# Reading a nanobody interface with an anti-sigma factor antagonist

The target, a bacterial anti-sigma factor antagonist: MNFIIAQDSNFTVIQSSIEKLDASNASDLKSELLLLNKSGVNSIILDLSKTRYCDSSGLSAILTANRLCKDTNGKFILCGLQENVAKMIRIAQLDKVLSISETITEAKSVLI

The starting binder, a nanobody: EVQLVESGGGVVQPGRSLRLSCAASGFTFYDFFMHWVRQAPGKGLEWIGNILVEELVNYNPSLKSLVTISRDDSTNTLYLQMNSLRAEDTAIYYCAKAGLDGVRPGDIGGLDYWGKGTLVTVSS

This is the structural model for those sequences.
Amino acid sequence: MNFIIAQDSNFTVIQSSIEKLDASNASDLKSELLLLNKSGVNSIILDLSKTRYCDSSGLSAILTANRLCKDTNGKFILCGLQENVAKMIRIAQLDKVLSISETITEAKSVLI
Amino acid sequence: EVQLVESGGGVVQPGRSLRLSCAASGFTFYDFFMHWVRQAPGKGLEWIGNILVEELVNYNPSLKSLVTISRDDSTNTLYLQMNSLRAEDTAIYYCAKAGLDGVRPGDIGGLDYWGKGTLVTVSS
């Protein structure tokens, strides 16, 4: 799994190359997020612009990230959603618990 | 292979509370939306709610004030807490598992495995 991780003083951006966020790779995403959180990263922007599919395993991983950030007094922002993934997130009601921005730039402005 | 076993049913007086449990096995429990559904005598299925994680729980609006759904992923157990029970809450209560793409709240047709149910009788 490939993640491009870019740290800023106030937050960390994770750009995922995962095309299908499903049971085959959700645990890898969870592991990366846990390692970052243990190292003191409390605010994360997750860019899913390459992701065209997400199932309940993927949704669980995203929600785990949100919980880790919240529990350590930070913020989690999801951005770059393709239309099908955005629709899935609305159908599953994740927009009730997640902060979602259209772009990385917008997500960064929320964290400032 | 997939097994869902409900427990905690029985006869209760109106106004009392009851907690139902569902023991899950044969699949990676934390990856799936889990659901509670009930069926009163002579009636159709009524969706109660679902849960993926503790932060994401959806309820049938008509039951929201009466029930709480929770899960314990360390013990692979789903729970239904019911309060202020009434005679109309008499039903068989089922635990059910969605498929990986079954994320829509209230979609009973998307539930691929069901328990045998546990009977709750609220005697007036």

The site is largely helical. One stretch of the target presents Ser56, Ser57, Leu59, Ser60, Leu63 and Arg67, and another Met88, Ile91 and Ala92, with Asp55, Gln93 and Leu94 in adjoining loops. All structures here are modelled, and the binding outcomes are predicted from them rather than measured.

Numbering runs sequentially along each chain, not by an antibody scheme. Edited residues always belong to the binder.

## 1. Asp31Tyr

Asp31, in CDR1, rests against target Ser57 and hydrogen-bonds through its backbone to target Ser56. In the prediction, Asp31Tyr appears highly detrimental to binding. The variant has no reliable placement on the target, so the contacts cannot say why the ring fares poorly in this design.

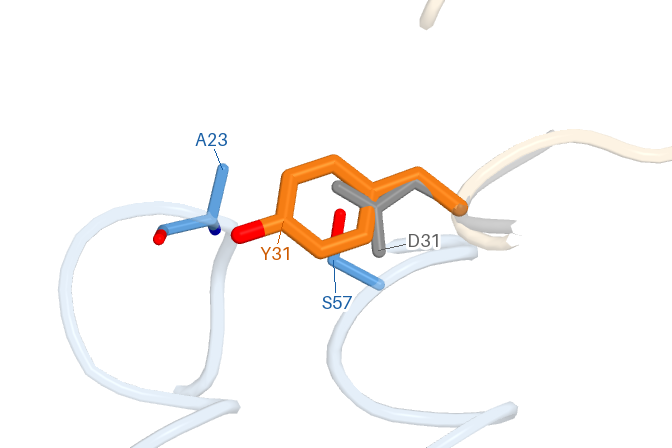
Asp31Tyr laid onto the earlier pose, with the old side chain gray, the new one orange, and target Ala23 and Ser57 blue. The close-ups each come from a single predicted structure, whose polar contacts are dashed; only those that persist from model to model count as bonds in the text.

## 2. Tyr30Pro and Pro105Ser

Tyr30 in CDR1 only grazes target Lys30 and Ser60, while Pro105 in CDR3 lies against target Gln93. With Tyr30Pro and Pro105Ser, predicted binding is far looser than for the starting design. No dependable pose emerges. Adding a proline to one loop and removing one from another could alter both backbones, and their effects cannot be separated.

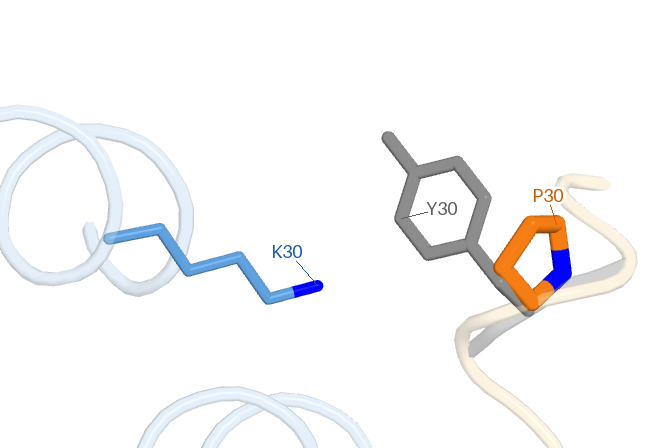
Tyr30Pro laid onto the earlier pose, beside target Lys30.

## 3. Glu54Gln and Leu56Ile

In CDR2, Glu54 forms a salt bridge with target Arg67, and Leu56 touches target Leu63, Gln93 and Leu94. After Glu54Gln and Leu56Ile, modelled binding moves sharply downward from the start. The docking is uncertain. Neutralizing the acid, reshaping the hydrophobic side chain, or both could be responsible.

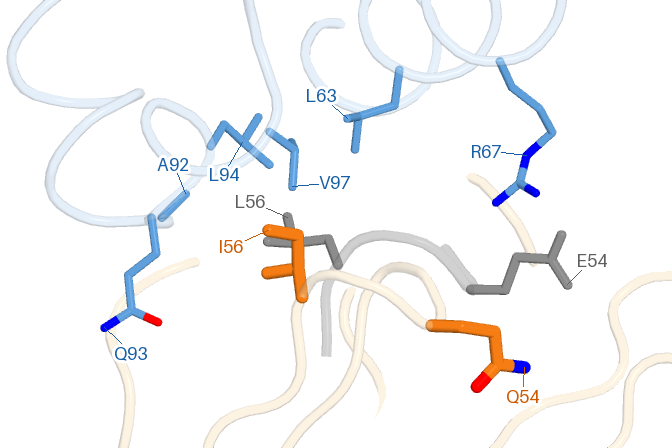
Glu54Gln and Leu56Ile among target Leu63, Arg67, Gln93 and Leu94.

## 4. Leu100Thr

Leu100, in CDR3, sits against target Asp55, and its main chain hydrogen-bonds to target Ser56. The predicted affinity with Leu100Thr trails that of the start by a wide margin. The model finds no convincing arrangement. Threonine branches close to the backbone and may disfavor the conformation that supports this hydrogen bonding.

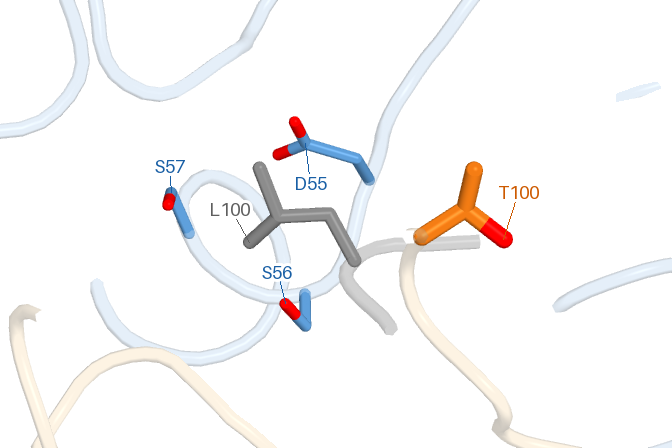
Leu100Thr beside target Asp55, Ser56 and Ser57.

## 5. Leu52Ile

Leu52, in CDR2, meets the target helix at Leu59 and Ser60. Leu52Ile is expected to make the nanobody bind far worse than the start. Its new contacts cannot be assigned with confidence. Since the two side chains are isomers, the result suggests that shape matters here beyond simple hydrophobicity.

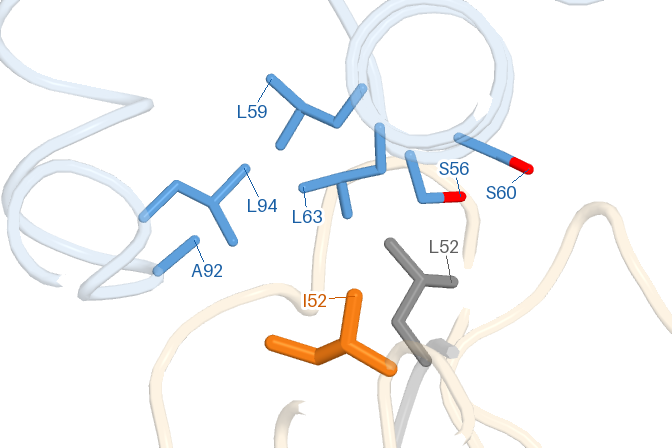
Leu52Ile with target Ser56, Leu59, Ser60 and Leu63.

## 6. Phe33Pro

Phe33, in CDR1, leans on target Ser56. Set against the start, the Phe33Pro variant is a much weaker binder by prediction. It settles into no clear pose. Proline removes both the aromatic ring and a backbone NH, so packing and local structure may each suffer.

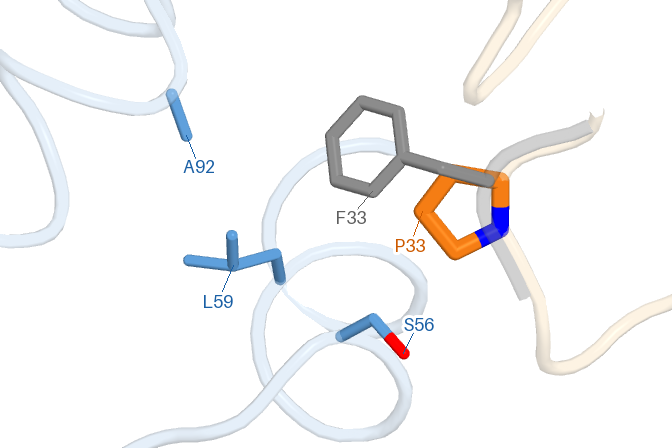
Phe33Pro laid onto the earlier pose, near target Ser56, Leu59 and Ala92.

## 7. Asp31Asn

Asp31Asn puts an amide in place of the acid that touches target Ser57 and bonds through its backbone to target Ser56. The edit appears strongly detrimental to computed binding, and the start remains the best design so far. Asn31 keeps no consistent contact with the target. Losing even the backbone bond suggests that the loop sits differently, though it does not show that a charge is required.

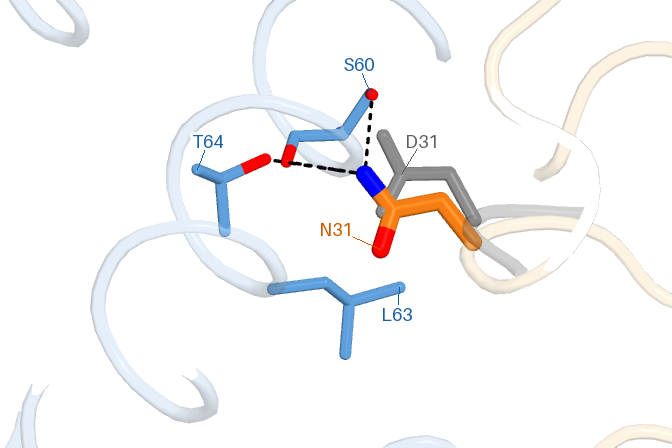
Asp31Asn with the old binder laid onto the new pose, near target Ser60, Leu63 and Thr64.

## 8. Leu56Val

Leu56Val shortens the CDR2 side chain that contacts target Leu63, Gln93 and Leu94. Predicted binding is tighter than for the start, making this the best design so far.

Val56 keeps both target leucines and lets go of Gln93. Elsewhere, binder Asp31 gains a backbone-to-backbone hydrogen bond with target Ser57, while binder Asn58 loses its bond to target Lys96. The smaller hydrophobic group may let the nanobody seat more comfortably along the helix.

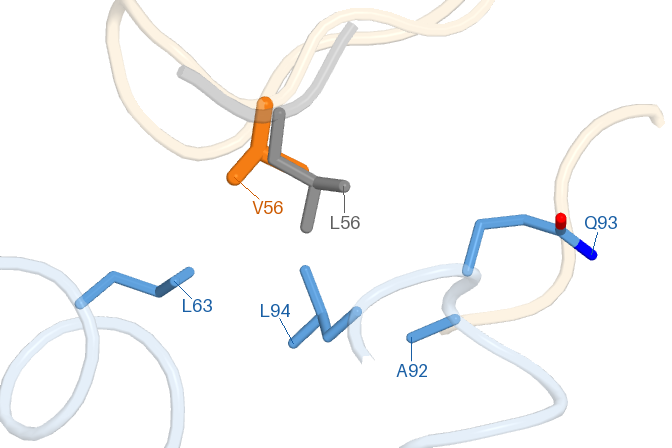
Leu56Val among target Leu63, Ala92, Gln93 and Leu94.

## 9. Phe33Tyr

With Val56 carried forward, Phe33Tyr adds a hydroxyl to the ring lying on target Ser56. In the model, binding moves steeply downward from the best design so far. Tyr33 hydrogen-bonds to target Gln93 and the backbone of target Ala92, but the nanobody adopts a different pose. The original arrangement may have no place for the hydroxyl, and new hydrogen bonds need not mean a better interface.

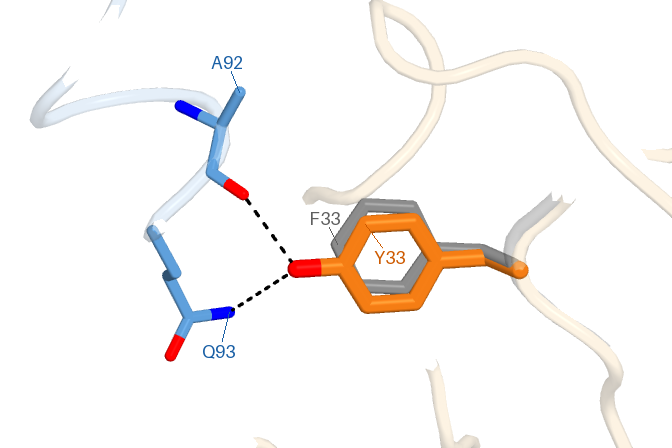
Phe33Tyr with the old binder laid onto the new pose, beside target Ala92 and Gln93.

## 10. Asn58His and Leu100Pro

Asn58 in CDR2 now just brushes target Ala92 and Gln93, while Leu100 contacts target Asp55 and the backbone of target Ser56. The predicted affinity with Asn58His and Leu100Pro exceeds that of the best design so far, and both edits are kept.

His58 lies against target Gln93. Pro100 preserves leucine's contacts and regains a backbone hydrogen bond to target Ser56. Binder Val103 also picks up target Leu59, and binder Pro105 reaches target Ala92. Proline may hold CDR3 in a useful shape while histidine offers more packing surface, but neither can be credited alone.

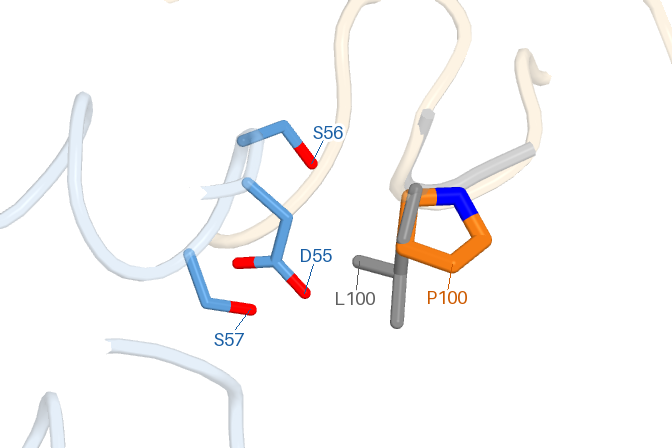
Leu100Pro beside target Asp55, Ser56 and Ser57.

## 11. Val53Thr and Glu55Ala

In CDR2, Val53 touches target Leu63, and Glu55 lies along target Arg67. Val53Thr and Glu55Ala are predicted to make the nanobody bind far worse than the best design so far.

Neither new residue holds a stable contact. Binder Leu52 trades target Ser60 for Leu63, binder Phe33 leaves target Ser56, and binder Pro105 leaves target Ala92. Changes across all the CDRs suggest that the pair disturbs how the whole binder sits.

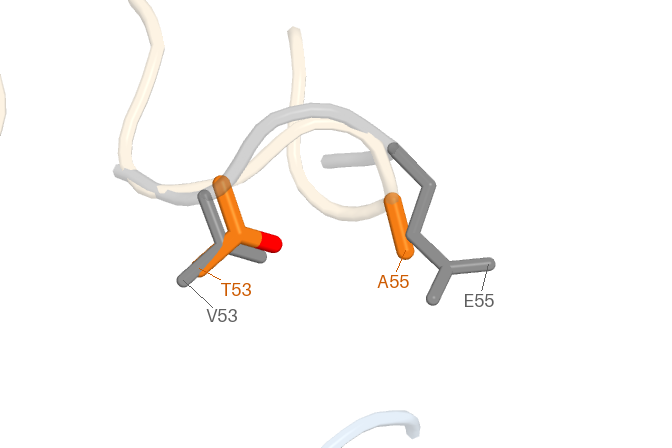
Val53Thr and Glu55Ala with the old binder laid onto the new pose, and no target residue near enough to draw.

## 12. Val56Leu and Pro105Ala

Val56 nestles against target Leu63 and Leu94, and Pro105 against target Ala92 and Gln93. The variant with Val56Leu and Pro105Ala is computed to be a much weaker binder than the best design so far.

Leu56 retains both leucine contacts, but Ala105 has no lasting partner, and binder Val103 exchanges target Leu59 for Ile91. Lost proline packing is a plausible cost, although leucine has already ranked below valine at binder position 56, so both edits may contribute.

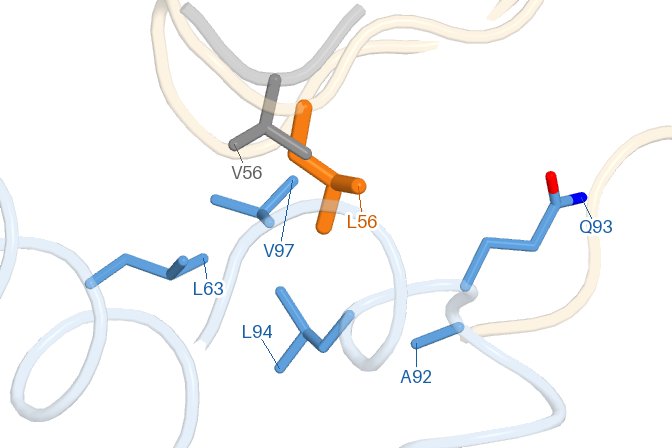
Val56Leu among target Leu63, Ala92, Gln93, Leu94 and Val97.

## 13. Leu52Tyr and Pro105Trp

Leu52Tyr and Pro105Trp introduce large rings where Leu52 meets target Leu59 and Ser60 and where Pro105 meets target Ala92 and Gln93. Relative to the best design so far, the pair appears severely detrimental to predicted binding. The complex has no trustworthy geometry. Crowding at either position is a reasonable guess.

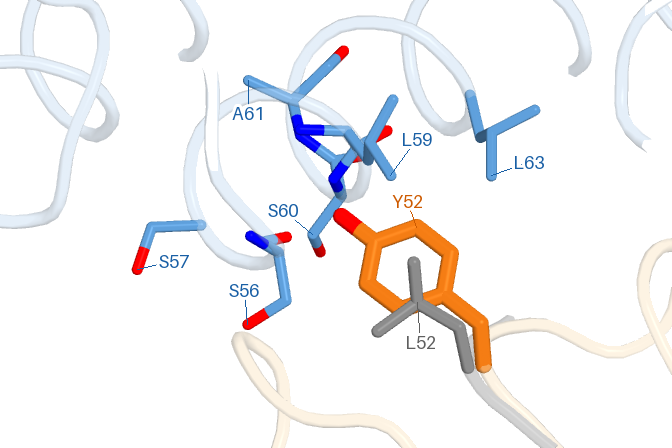
Leu52Tyr laid onto the earlier pose, near target Ser56, Leu59, Ser60 and Leu63.

## 14. Asp31Tyr

Asp31 now both touches and hydrogen-bonds to target Ser57, and its backbone still bonds to target Ser56. With Asp31Tyr, predicted binding is tighter than for the best design so far, and the edit is carried forward.

Tyr31 keeps the backbone bonds to both serines and the packing on target Ser57, giving up aspartate's side-chain bond but reaching target Ala23. Binder Val103 loses target Leu59. The added ring packing probably helps. This same edit ranks far worse in the starting design, so some combination of binder Val56, His58 and Pro100 seems to prepare the interface for it.

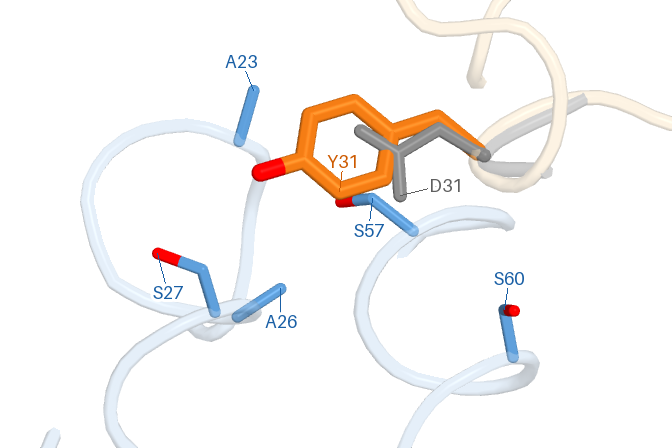
Asp31Tyr with target Ala23, Ala26, Ser27, Ser57 and Ser60.

## 15. Pro105Phe

Pro105Phe replaces the CDR3 residue resting on target Ala92 and Gln93. Modelled binding drops far below that of the best design so far. No well-defined pose results. Phenylalanine is amply hydrophobic, so proline's contribution more likely lies in its compactness or its restraint of the backbone.

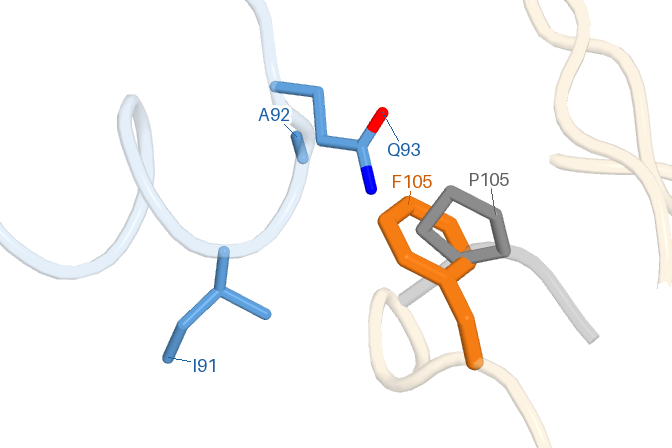
Pro105Phe beside target Ile91, Ala92 and Gln93.

## 16. Pro105Tyr

Pro105Tyr offers a hydroxyl-bearing ring at the same contact with target Ala92 and Gln93. Its expected affinity trails far behind that of the best design so far. The placement is again unresolved, and a polar tip apparently does not make up for losing proline.

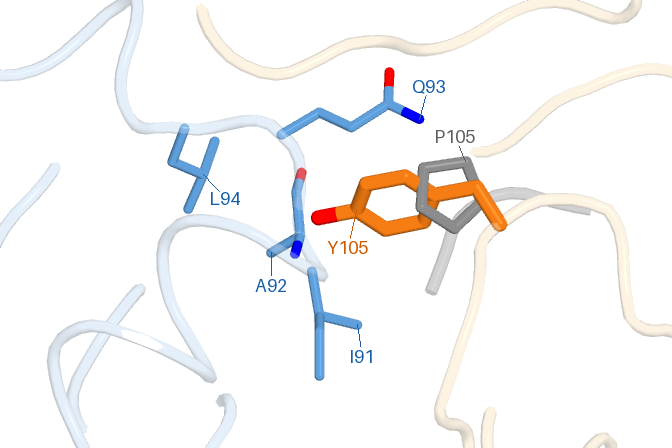
Pro105Tyr laid onto the earlier pose, near target Ile91, Ala92, Gln93 and Leu94.

## 17. Tyr30His and Gly99Ile

Tyr30 now hydrogen-bonds through its backbone to target Ser60, and Gly99 in CDR3 skims target Ser56. With Tyr30His and Gly99Ile, the nanobody is predicted to bind about as well as the best design so far, and neither edit is kept.

His30 preserves the backbone bond, Ile99 makes no persistent contact, and binder Asp101 loses a hydrogen bond to target Tyr53. A main-chain contact plausibly tolerates swapping one aromatic side chain for another, though the edits could also offset each other.

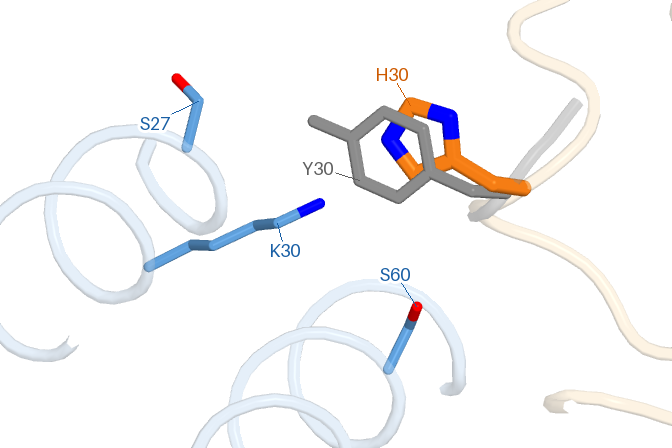
Tyr30His near target Ser27, Lys30 and Ser60.

## 18. Val53Thr

Val53Thr exchanges a methyl for a hydroxyl on the side chain touching target Leu63. Set against the best design so far, this variant is a roughly equivalent binder in the model, and it is not adopted.

Thr53 still contacts target Leu63, probably because it shares valine's shape, although binder Pro105 loses target Ala92. This points to Glu55Ala, or the combination, as the trouble in variant 11, with the caveat that binder position 31 has since changed.

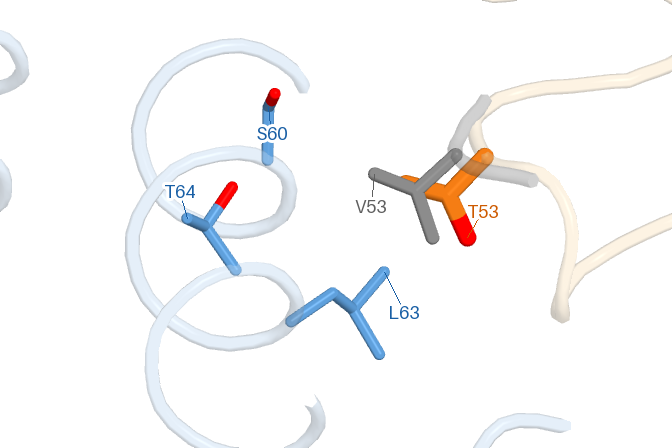
Val53Thr beside target Ser60, Leu63 and Thr64.

## 19. Arg104His

Arg104, in CDR3, lies against target Ile91. Compared with the best design so far, Arg104His appears detrimental to predicted binding and is set aside. His104 still touches the same isoleucine, so the contacts do not explain the loss. Arginine's reach or charge may matter.

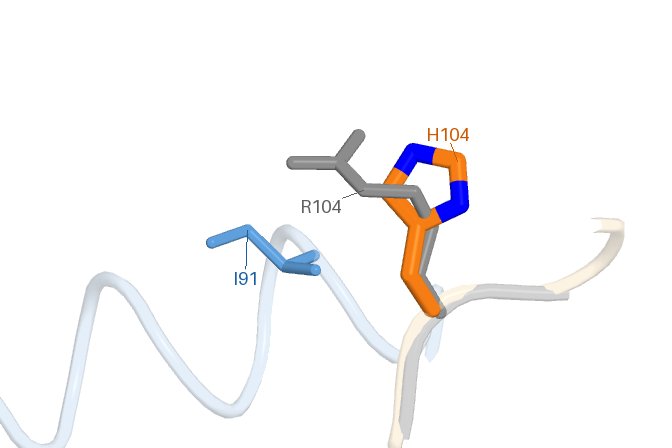
Arg104His beside target Ile91.

## The best design and what the target favors

The best design overall: EVQLVESGGGVVQPGRSLRLSCAASGFTFYYFFMHWVRQAPGKGLEWIGNILVEEVVHYNPSLKSLVTISRDDSTNTLYLQMNSLRAEDTAIYYCAKAGPDGVRPGDIGGLDYWGKGTLVTVSS

It carries Asp31Tyr, Leu56Val, Asn58His and Leu100Pro, has a confidently modelled interface, and is predicted to bind far better than the start.

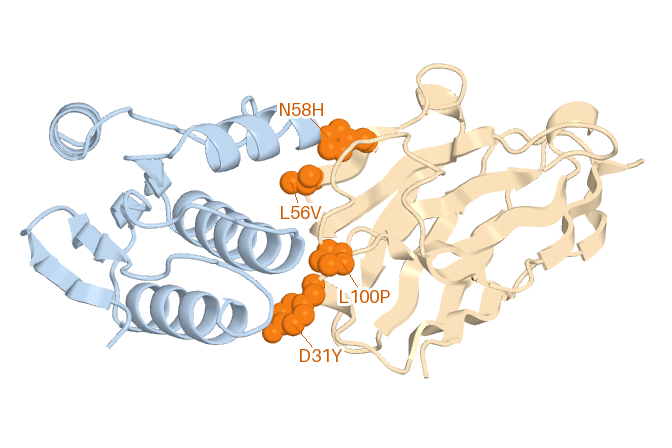
The final complex, with the target pale blue, the binder pale orange, and side chains that differ from the start as orange spheres.

The predictions favor a binder whose backbone hydrogen-bonds to the target's Ser56, Ser57 and Ser60, here through binder Tyr30, Tyr31 and Pro100. Around these bonds they favor closely fitted hydrophobic groups: binder Phe33 on target Ser56, binder Leu52 on target Leu59 and Ser60, and a short valine at binder position 56 against target Leu63 and Leu94. Binder position 53 accepts valine or threonine, and binder Glu55 seems worth keeping beside target Arg67.

The target's stretch from Met88 to Gln93 is covered by binder His58, Val103, Arg104 and Pro105, with His58 also hydrogen-bonding to the backbone of target Ala92. Here the predictions prefer a long arginine at 104 and a compact proline at 105.

In the binder, they argue against aromatics at 105, isoleucine at 52, threonine at 100, asparagine at 31, and tyrosine or proline at 33. They favor tyrosine at 31 only in the design that already carries the CDR2 and CDR3 edits, so each side chain is best judged together with the loops around it.